The target is the bacterial crossover junction endodeoxyribonuclease RuvC.

Target sequence: MKIIGIDPGFGRMGYAIVEKTGQKEKLIEADCIQTKTGQKHEARLLQLGQSLETIIKKHKPQALAVEKLYFAKNQKTALAVAEARGVVLYLAGFYQLEVLEFSPLEIKMGLTGYGRADKNQIKKMLRLILKNNDLPKLDDATDAIAIALIGLSRAYPHLS

Starting binder: SLRNLSKEELADWIQDNFVLGFDDEDEDEKKLRKLLRMESKETKDGDIVATLTFNTKKGPRPQTVTVPKEVLDQ

Co-folded model of the target and the binder:
Amino acid sequence: MKIIGIDPGFGRMGYAIVEKTGQKEKLIEADCIQTKTGQKHEARLLQLGQSLETIIKKHKPQALAVEKLYFAKNQKTALAVAEARGVVLYLAGFYQLEVLEFSPLEIKMGLTGYGRADKNQIKKMLRLILKNNDLPKLDDATDAIAIALIGLSRAYPHLS
Amino acid sequence: SLRNLSKEELADWIQDNFVLGFDDEDEDEKKLRKLLRMESKETKDGDIVATLTFNTKKGPRPQTVTVPKEVLDQ
Repeated sequence: MKIIGIDPGFGRMGYAIVEKTGQKEKLIEADCIQTKTGQKHEARLLQLGQSLETIIKKHKPQALAVEKLYFAKNQKTALAVAEARGVVLYLAGFYQLEVLEFSPLEIKMGLTGYGRADKNQIKKMLRLILKNNDLPKLDDATDAIAIALIGLSRAYPHLS
Repeated sequence: SLRNLSKEELADWIQDNFVLGFDDEDEDEKKLRKLLRMESKETKDGDIVATLTFNTKKGPRPQTVTVPKEVLDQ
């Protein structure tokens, strides 16, 4: 079972590919898709969508896990992130990926057992679960790993 | 219930759960800003209107969000 996790963002979007083989979770790939503020808005959305589509085609995940967030009304920054999230959901629909949504609380509780876990506590648990000390340096990519792993555990609750 | 959170705890929850930012910040600037203070008020409808003031490269800047009653009571 292979899942893509998404940390939504417009200028920088984290993604992670995780796979469960038997009883072990493995990190396949994690990085960020970045766009520049000097590009036209629609060109940035296109680049983000094309990059994500390439990743989906390469890895062929069965599900897409994404963080559940609230968006403040009438703020351009929040609108841009919502638009980027819309591109992600469009691609999930186009490639028939199962969509899984998780709140920050669900992710923190599921990984650490502590709803107010900080970034370092989350990272420690990621290293333990994946048996891997070489996590990406950008927080957006490590956040995407956390989202993907919770997605993987909810897709296979009996294999944990 | 979110209504039982301290002011500091609510500010942390908002920062985790809402997309926040300023249109002129790049992705790295968005992660470096620090919260200076939060002011909040409950409306007659049971929503909380919160104004978070951040220390940014351009000085202190506020951002206002509304936490709906439905979210507060879950």

All structures and effects on binding here are computed estimates, and none has been tested experimentally.

The first variant is Q63N, in the binder's third strand, where glutamine hydrogen-bonds to and rests against target Q75. With this replacement, predicted affinity holds about steady. The shorter asparagine only grazes Q75. Binder V19, F22 and V65 gain contacts while D23 loses its own, which may even out. The starting design remains the template, the sequence on which the next variant is built.

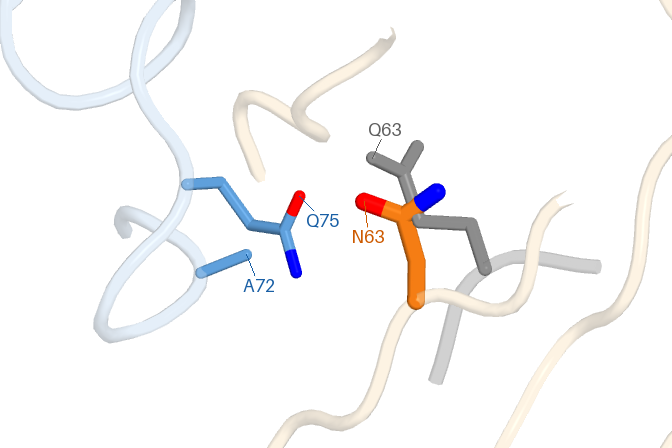
Q63N beside target A72 and Q75, with the old side chain gray, the new one orange and target residues blue. Throughout, dashed lines are the polar contacts of just the one model drawn; the text follows the consensus of the predictions, so the two can differ.

L20M changes a loop leucine that just brushes target T77. Taken alone, this variant is predicted to bind more tightly and becomes the template. Methionine lightly touches target A72 and Q75, while binder V19 gains a backbone hydrogen bond to A72 and V65 settles against that same alanine. A flexible, unbranched side chain may let the loop seat better.

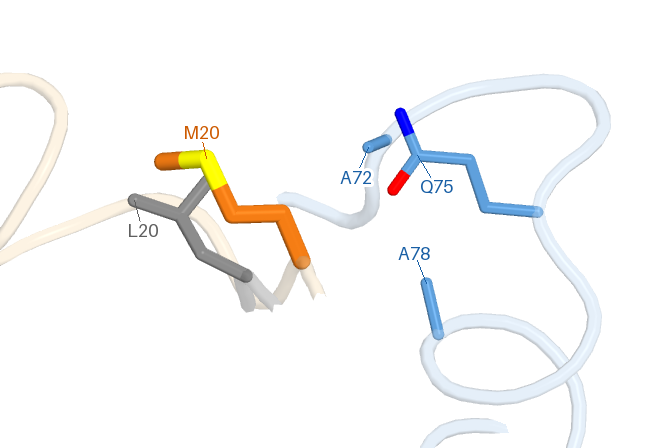
L20M with target A72, Q75 and A78.

In the same loop, F22N replaces a phenylalanine that hardly meets target T77. It yields a binder expected to grip less firmly, so F22 stays. No reliable bound arrangement emerges. The lost contact is too slight to explain this, though the ring might help shape the loop.

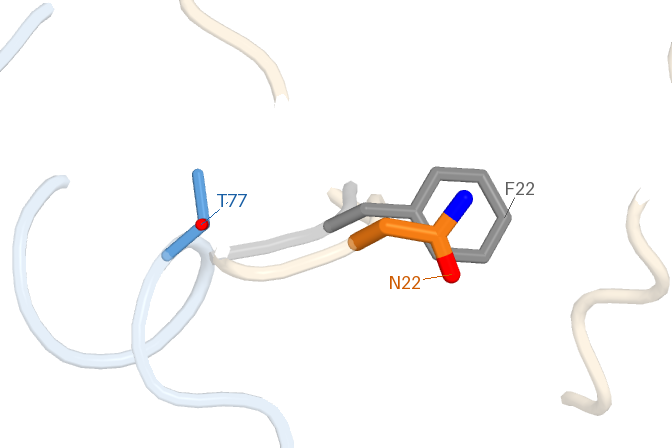
F22N near target T77.

M20L+L32E restores leucine at the methionine that skims target A72 and Q75, and charges a second-helix position with no consistent target contact. Predicted binding suffers, and both are dropped. The binder's placement becomes uncertain. Undoing L20M probably contributes, but the role of L32E cannot be separated out.

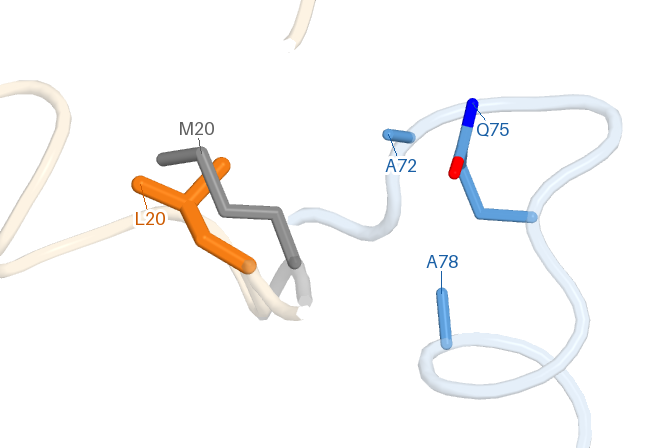
M20L with target A72, Q75 and A78.

Next is E27D+Q63N. Binder E27, in the second helix, lies against target G11 and R12 and near the like charge of target D140, while Q63 hydrogen-bonds to target Q75. Modelled affinity rises, and the pair enters the template. D27 still touches R12 without the close approach to D140, N63 keeps the Q75 bond, and binder D23 gains a bond to the target's K76 backbone. Since Q63N was neutral earlier, reduced repulsion at 27 is a plausible reason, although E27D is not tested alone.

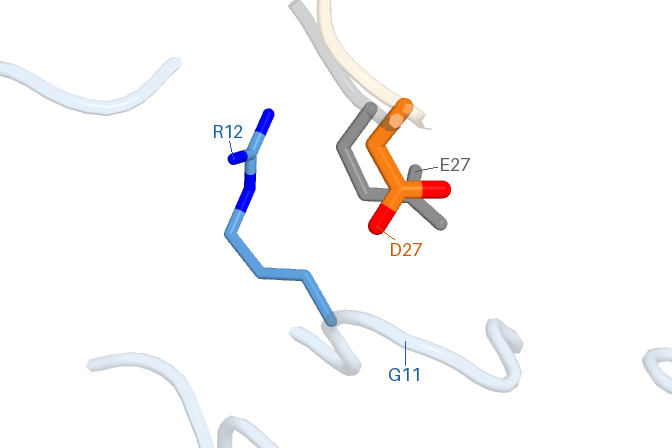
E27D beside target G11 and R12.

E9M removes a first-helix glutamate that forms a salt bridge with target R116. By prediction, this variant may well bind less tightly than the template, which keeps E9. Methionine finds no lasting contact, so the lost charge pair is the likely cost.

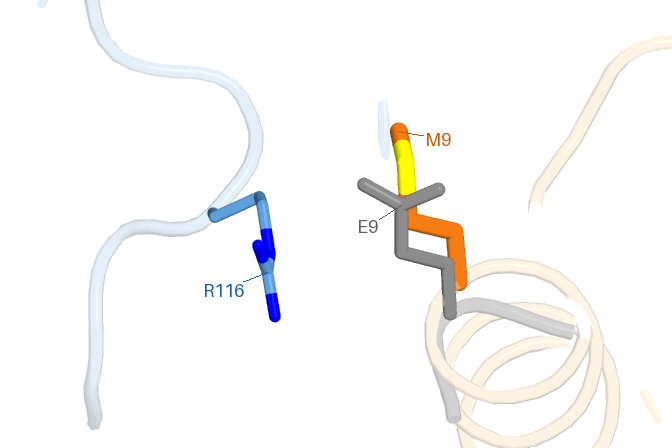
E9M near target R116.

One turn along, D12E lengthens a binder aspartate that also pairs with target R116. The resulting binder is predicted to grip about as firmly, and D12 is retained. Glutamate makes the same salt bridge, suggesting that charge matters more than reach here.

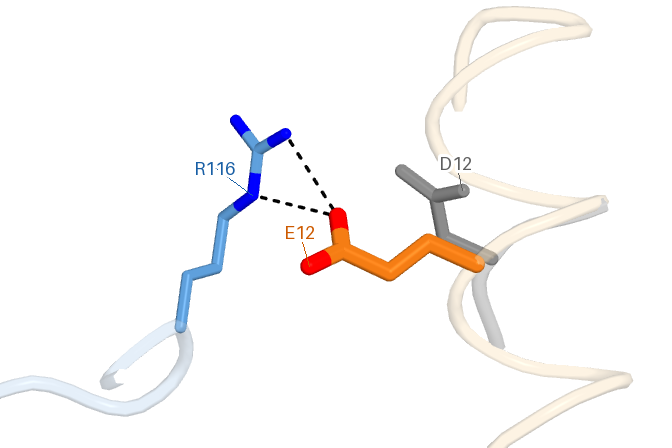
D12E near target R116.

D28T+K31H alters two second-helix residues. Binder D28 forms a salt bridge with target R12, and K31 forms one with target D140 while sitting close to the positive R12. Computed binding improves, and both are carried forward. T28 nestles against target G11 and R12, and H31 hydrogen-bonds to D140. Binder F22 and E25 gain backbone bonds to target T77, and D26 meets target T37. Closer fit and less repulsion may outweigh the lost salt bridges, though this variant cannot divide the credit.

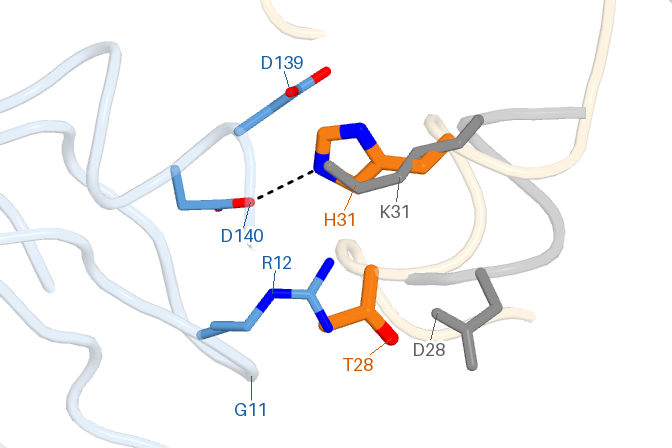
D28T+K31H with target G11, R12, D139 and D140.

F18I changes a loop phenylalanine that leans on target Y70. Through this replacement, predicted affinity rises, and I18 joins the template. Isoleucine touches both Y70 and target A72. Its compact, branched shape may suit the extended backbone running alongside them.

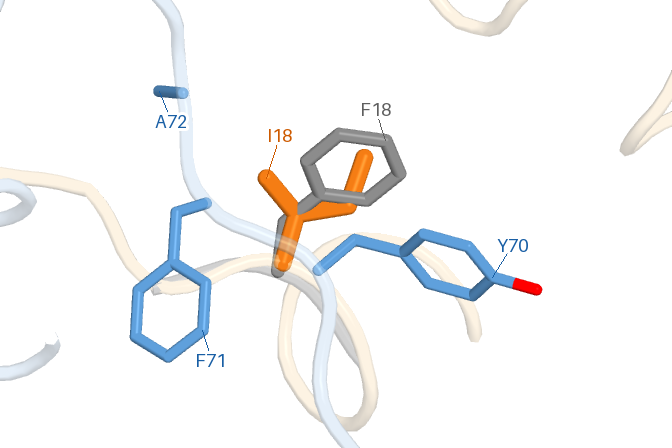
F18I with target Y70, F71 and A72.

V71I enlarges a third-helix valine that also rests on target Y70. On its own, it is expected to bind about as tightly as the template, so valine stays. Isoleucine keeps the same contact, and its extra carbon apparently adds little.

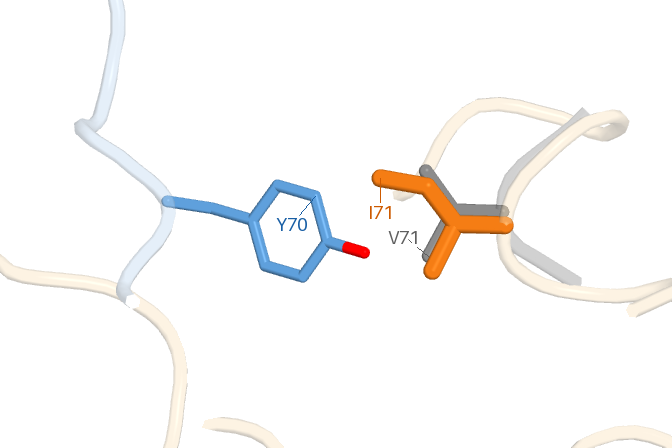
V71I against target Y70.

For D27I+T64L, the template's D27 now hydrogen-bonds to the backbone of target F10 and G11 and lies against target F10 and V81. Binder T64, in the third strand, only grazes target Q75. The pair yields a far weaker predicted grip and is discarded. The model cannot place this binder with confidence. Isoleucine's side chain cannot accept hydrogen bonds, a likely cost, though T64L may share the blame.

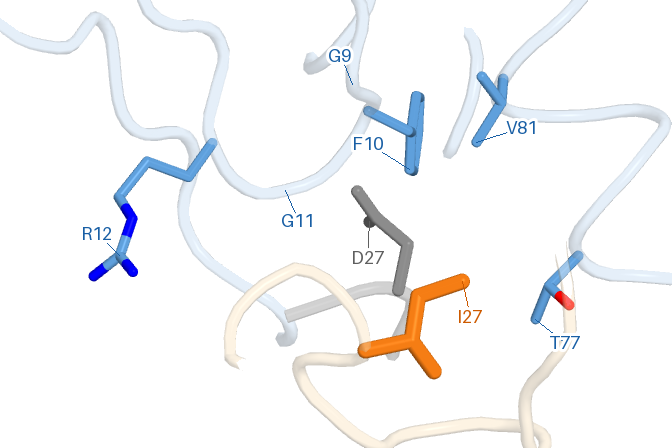
D27I with target G9, F10, G11, R12, T77 and V81.

D26S+D27N changes that same aspartate and its loop neighbor D26, which touches target T37 and forms a salt bridge with target R44. Predicted binding suffers heavily, and the template keeps both aspartates. Again there is no dependable complex. Serine cannot form the salt bridge, and neutral asparagine probably holds backbone NH groups less well than a carboxylate, but either loss could dominate.

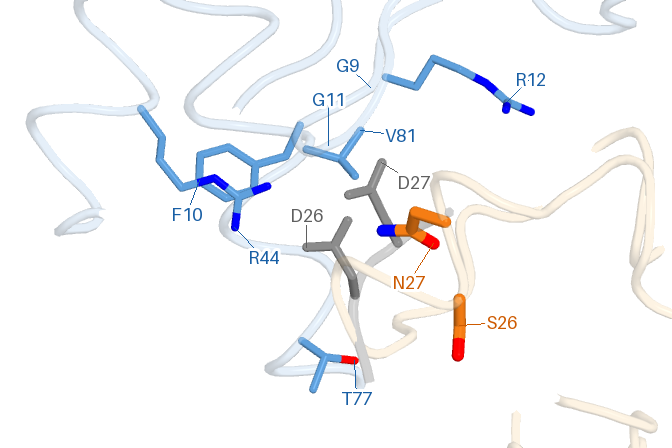
D26S+D27N with target G9, F10, G11, R12, R44, T77 and V81.

K30R replaces a second-helix lysine that has no regular partner on the target. Modelled affinity holds roughly steady, and K30 stays. Arginine reaches the backbone of target P8, but binder E25 loses its bond to target T77, so the two may cancel.

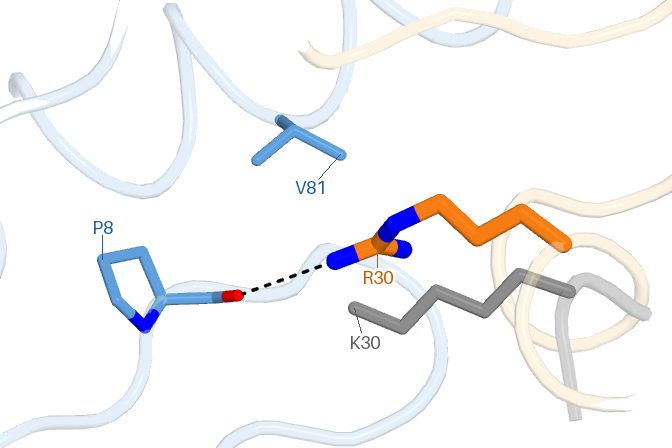
K30R near target P8 and V81.

M20I returns to the loop methionine, now in light contact with target A72, Q75 and T77. This variant is predicted to bind less tightly than the template and is set aside. Isoleucine still brushes A72 and Q75 but misses T77. Such faint contacts explain little, though both branched isomers, leucine and isoleucine, trail methionine, which hints that reach or flexibility matters.

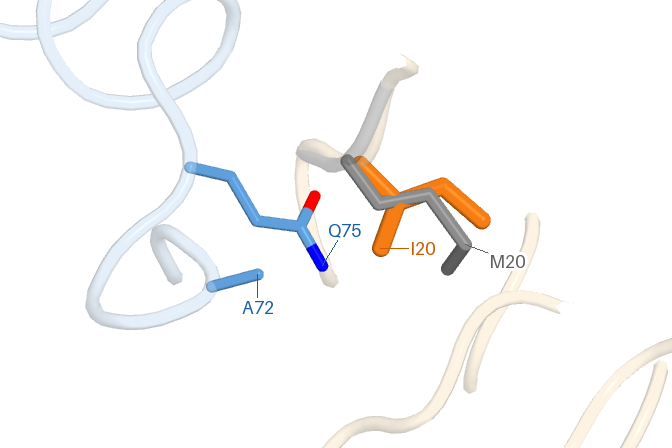
M20I beside target A72 and Q75.

E9Q+M20T replaces that methionine along with the binder glutamate that lies against and pairs with target R116. It produces a binder expected to grip far less firmly, and neither is kept. No trustworthy docked structure results. Losing the charge at 9 and the methionine at 20 each looked costly before, so both may contribute.

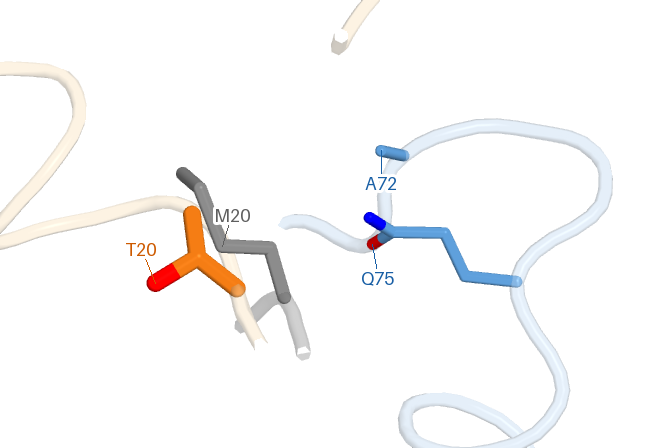
M20T beside target A72 and Q75.

T28D+V71I changes the binder threonine against target G11 and R12 and the valine against target Y70. Computed binding suffers, and the template stands. I71 still meets Y70, but D28 touches only R12, with no salt bridge, and binder D26 loses target T37. Because V71I alone was neutral on this template, T28D is the likely cause, perhaps through a poorer fit at G11.

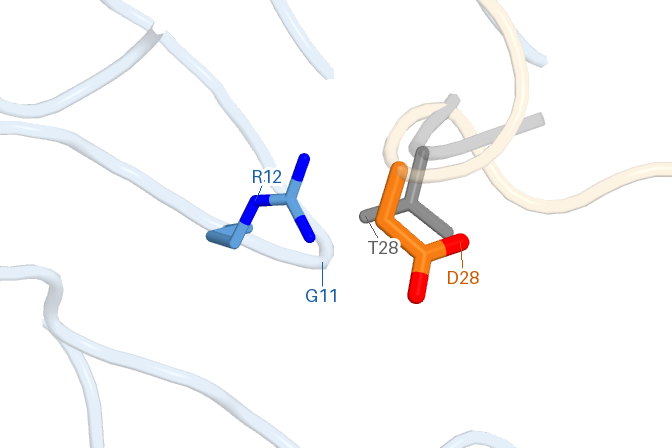
T28D with target G11 and R12.

V65A trims a third-strand valine that lightly touches target A72 and Q75. With this replacement, predicted affinity falls sharply, so V65 stays. Alanine keeps no consistent target contact. That small loss hardly accounts for the drop, and valine may also support the binder's own strand and nearby loop.

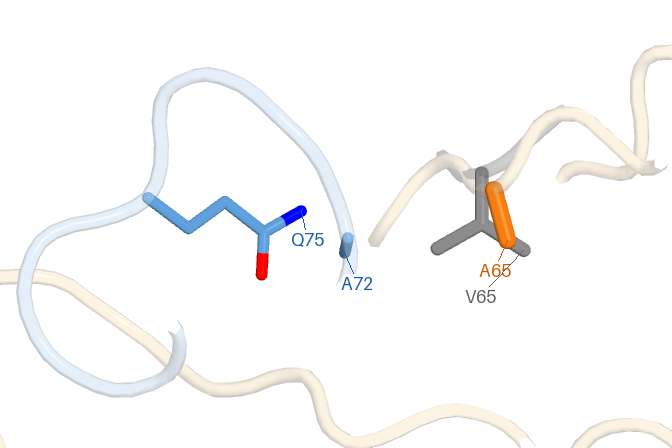
V65A near target A72 and Q75.

The best design overall carries F18I+L20M+E27D+D28T+K31H+Q63N. It is predicted to bind far better than the start, with a confidently modelled interface.

Final binder: SLRNLSKEELADWIQDNIVMGFDDEDDTEKHLRKLLRMESKETKDGDIVATLTFNTKKGPRPNTVTVPKEVLDQ

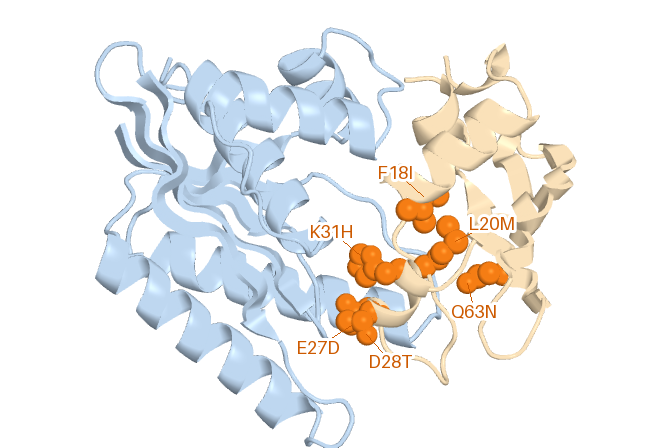
The final complex, with the target pale blue, the binder pale orange and side chains that differ from the start as orange spheres.

The predictions favor a binder that pairs its backbone, through N17 and V19, with target Y70 and A72, and surrounds that stretch with nonpolar side chains. Binder V19 meets target L69, F71, A78 and V81, while W13, I18 and V71 gather around target Y70. Isoleucine is preferred over phenylalanine at 18, and M20, F22 and V65 are worth keeping despite their faint side-chain contacts.

Around this core, the models favor acidic binder residues: E9 and either acid at 12 for target R116, D16 for target K108, D26 for target R44, and D27 for the backbone of target F10 and G11. Where target R12 and D140 present opposite charges close together, the preferred pair is threonine at binder 28 and histidine at 31, which bonds to both in the final model. Binder positions 30, 63 and 71 tolerate the conservative replacements tried. The predictions argue against removing the charge at 9 or the 26–27 pair, branching at 20, asparagine at 22, aspartate at 28 and shrinking 65.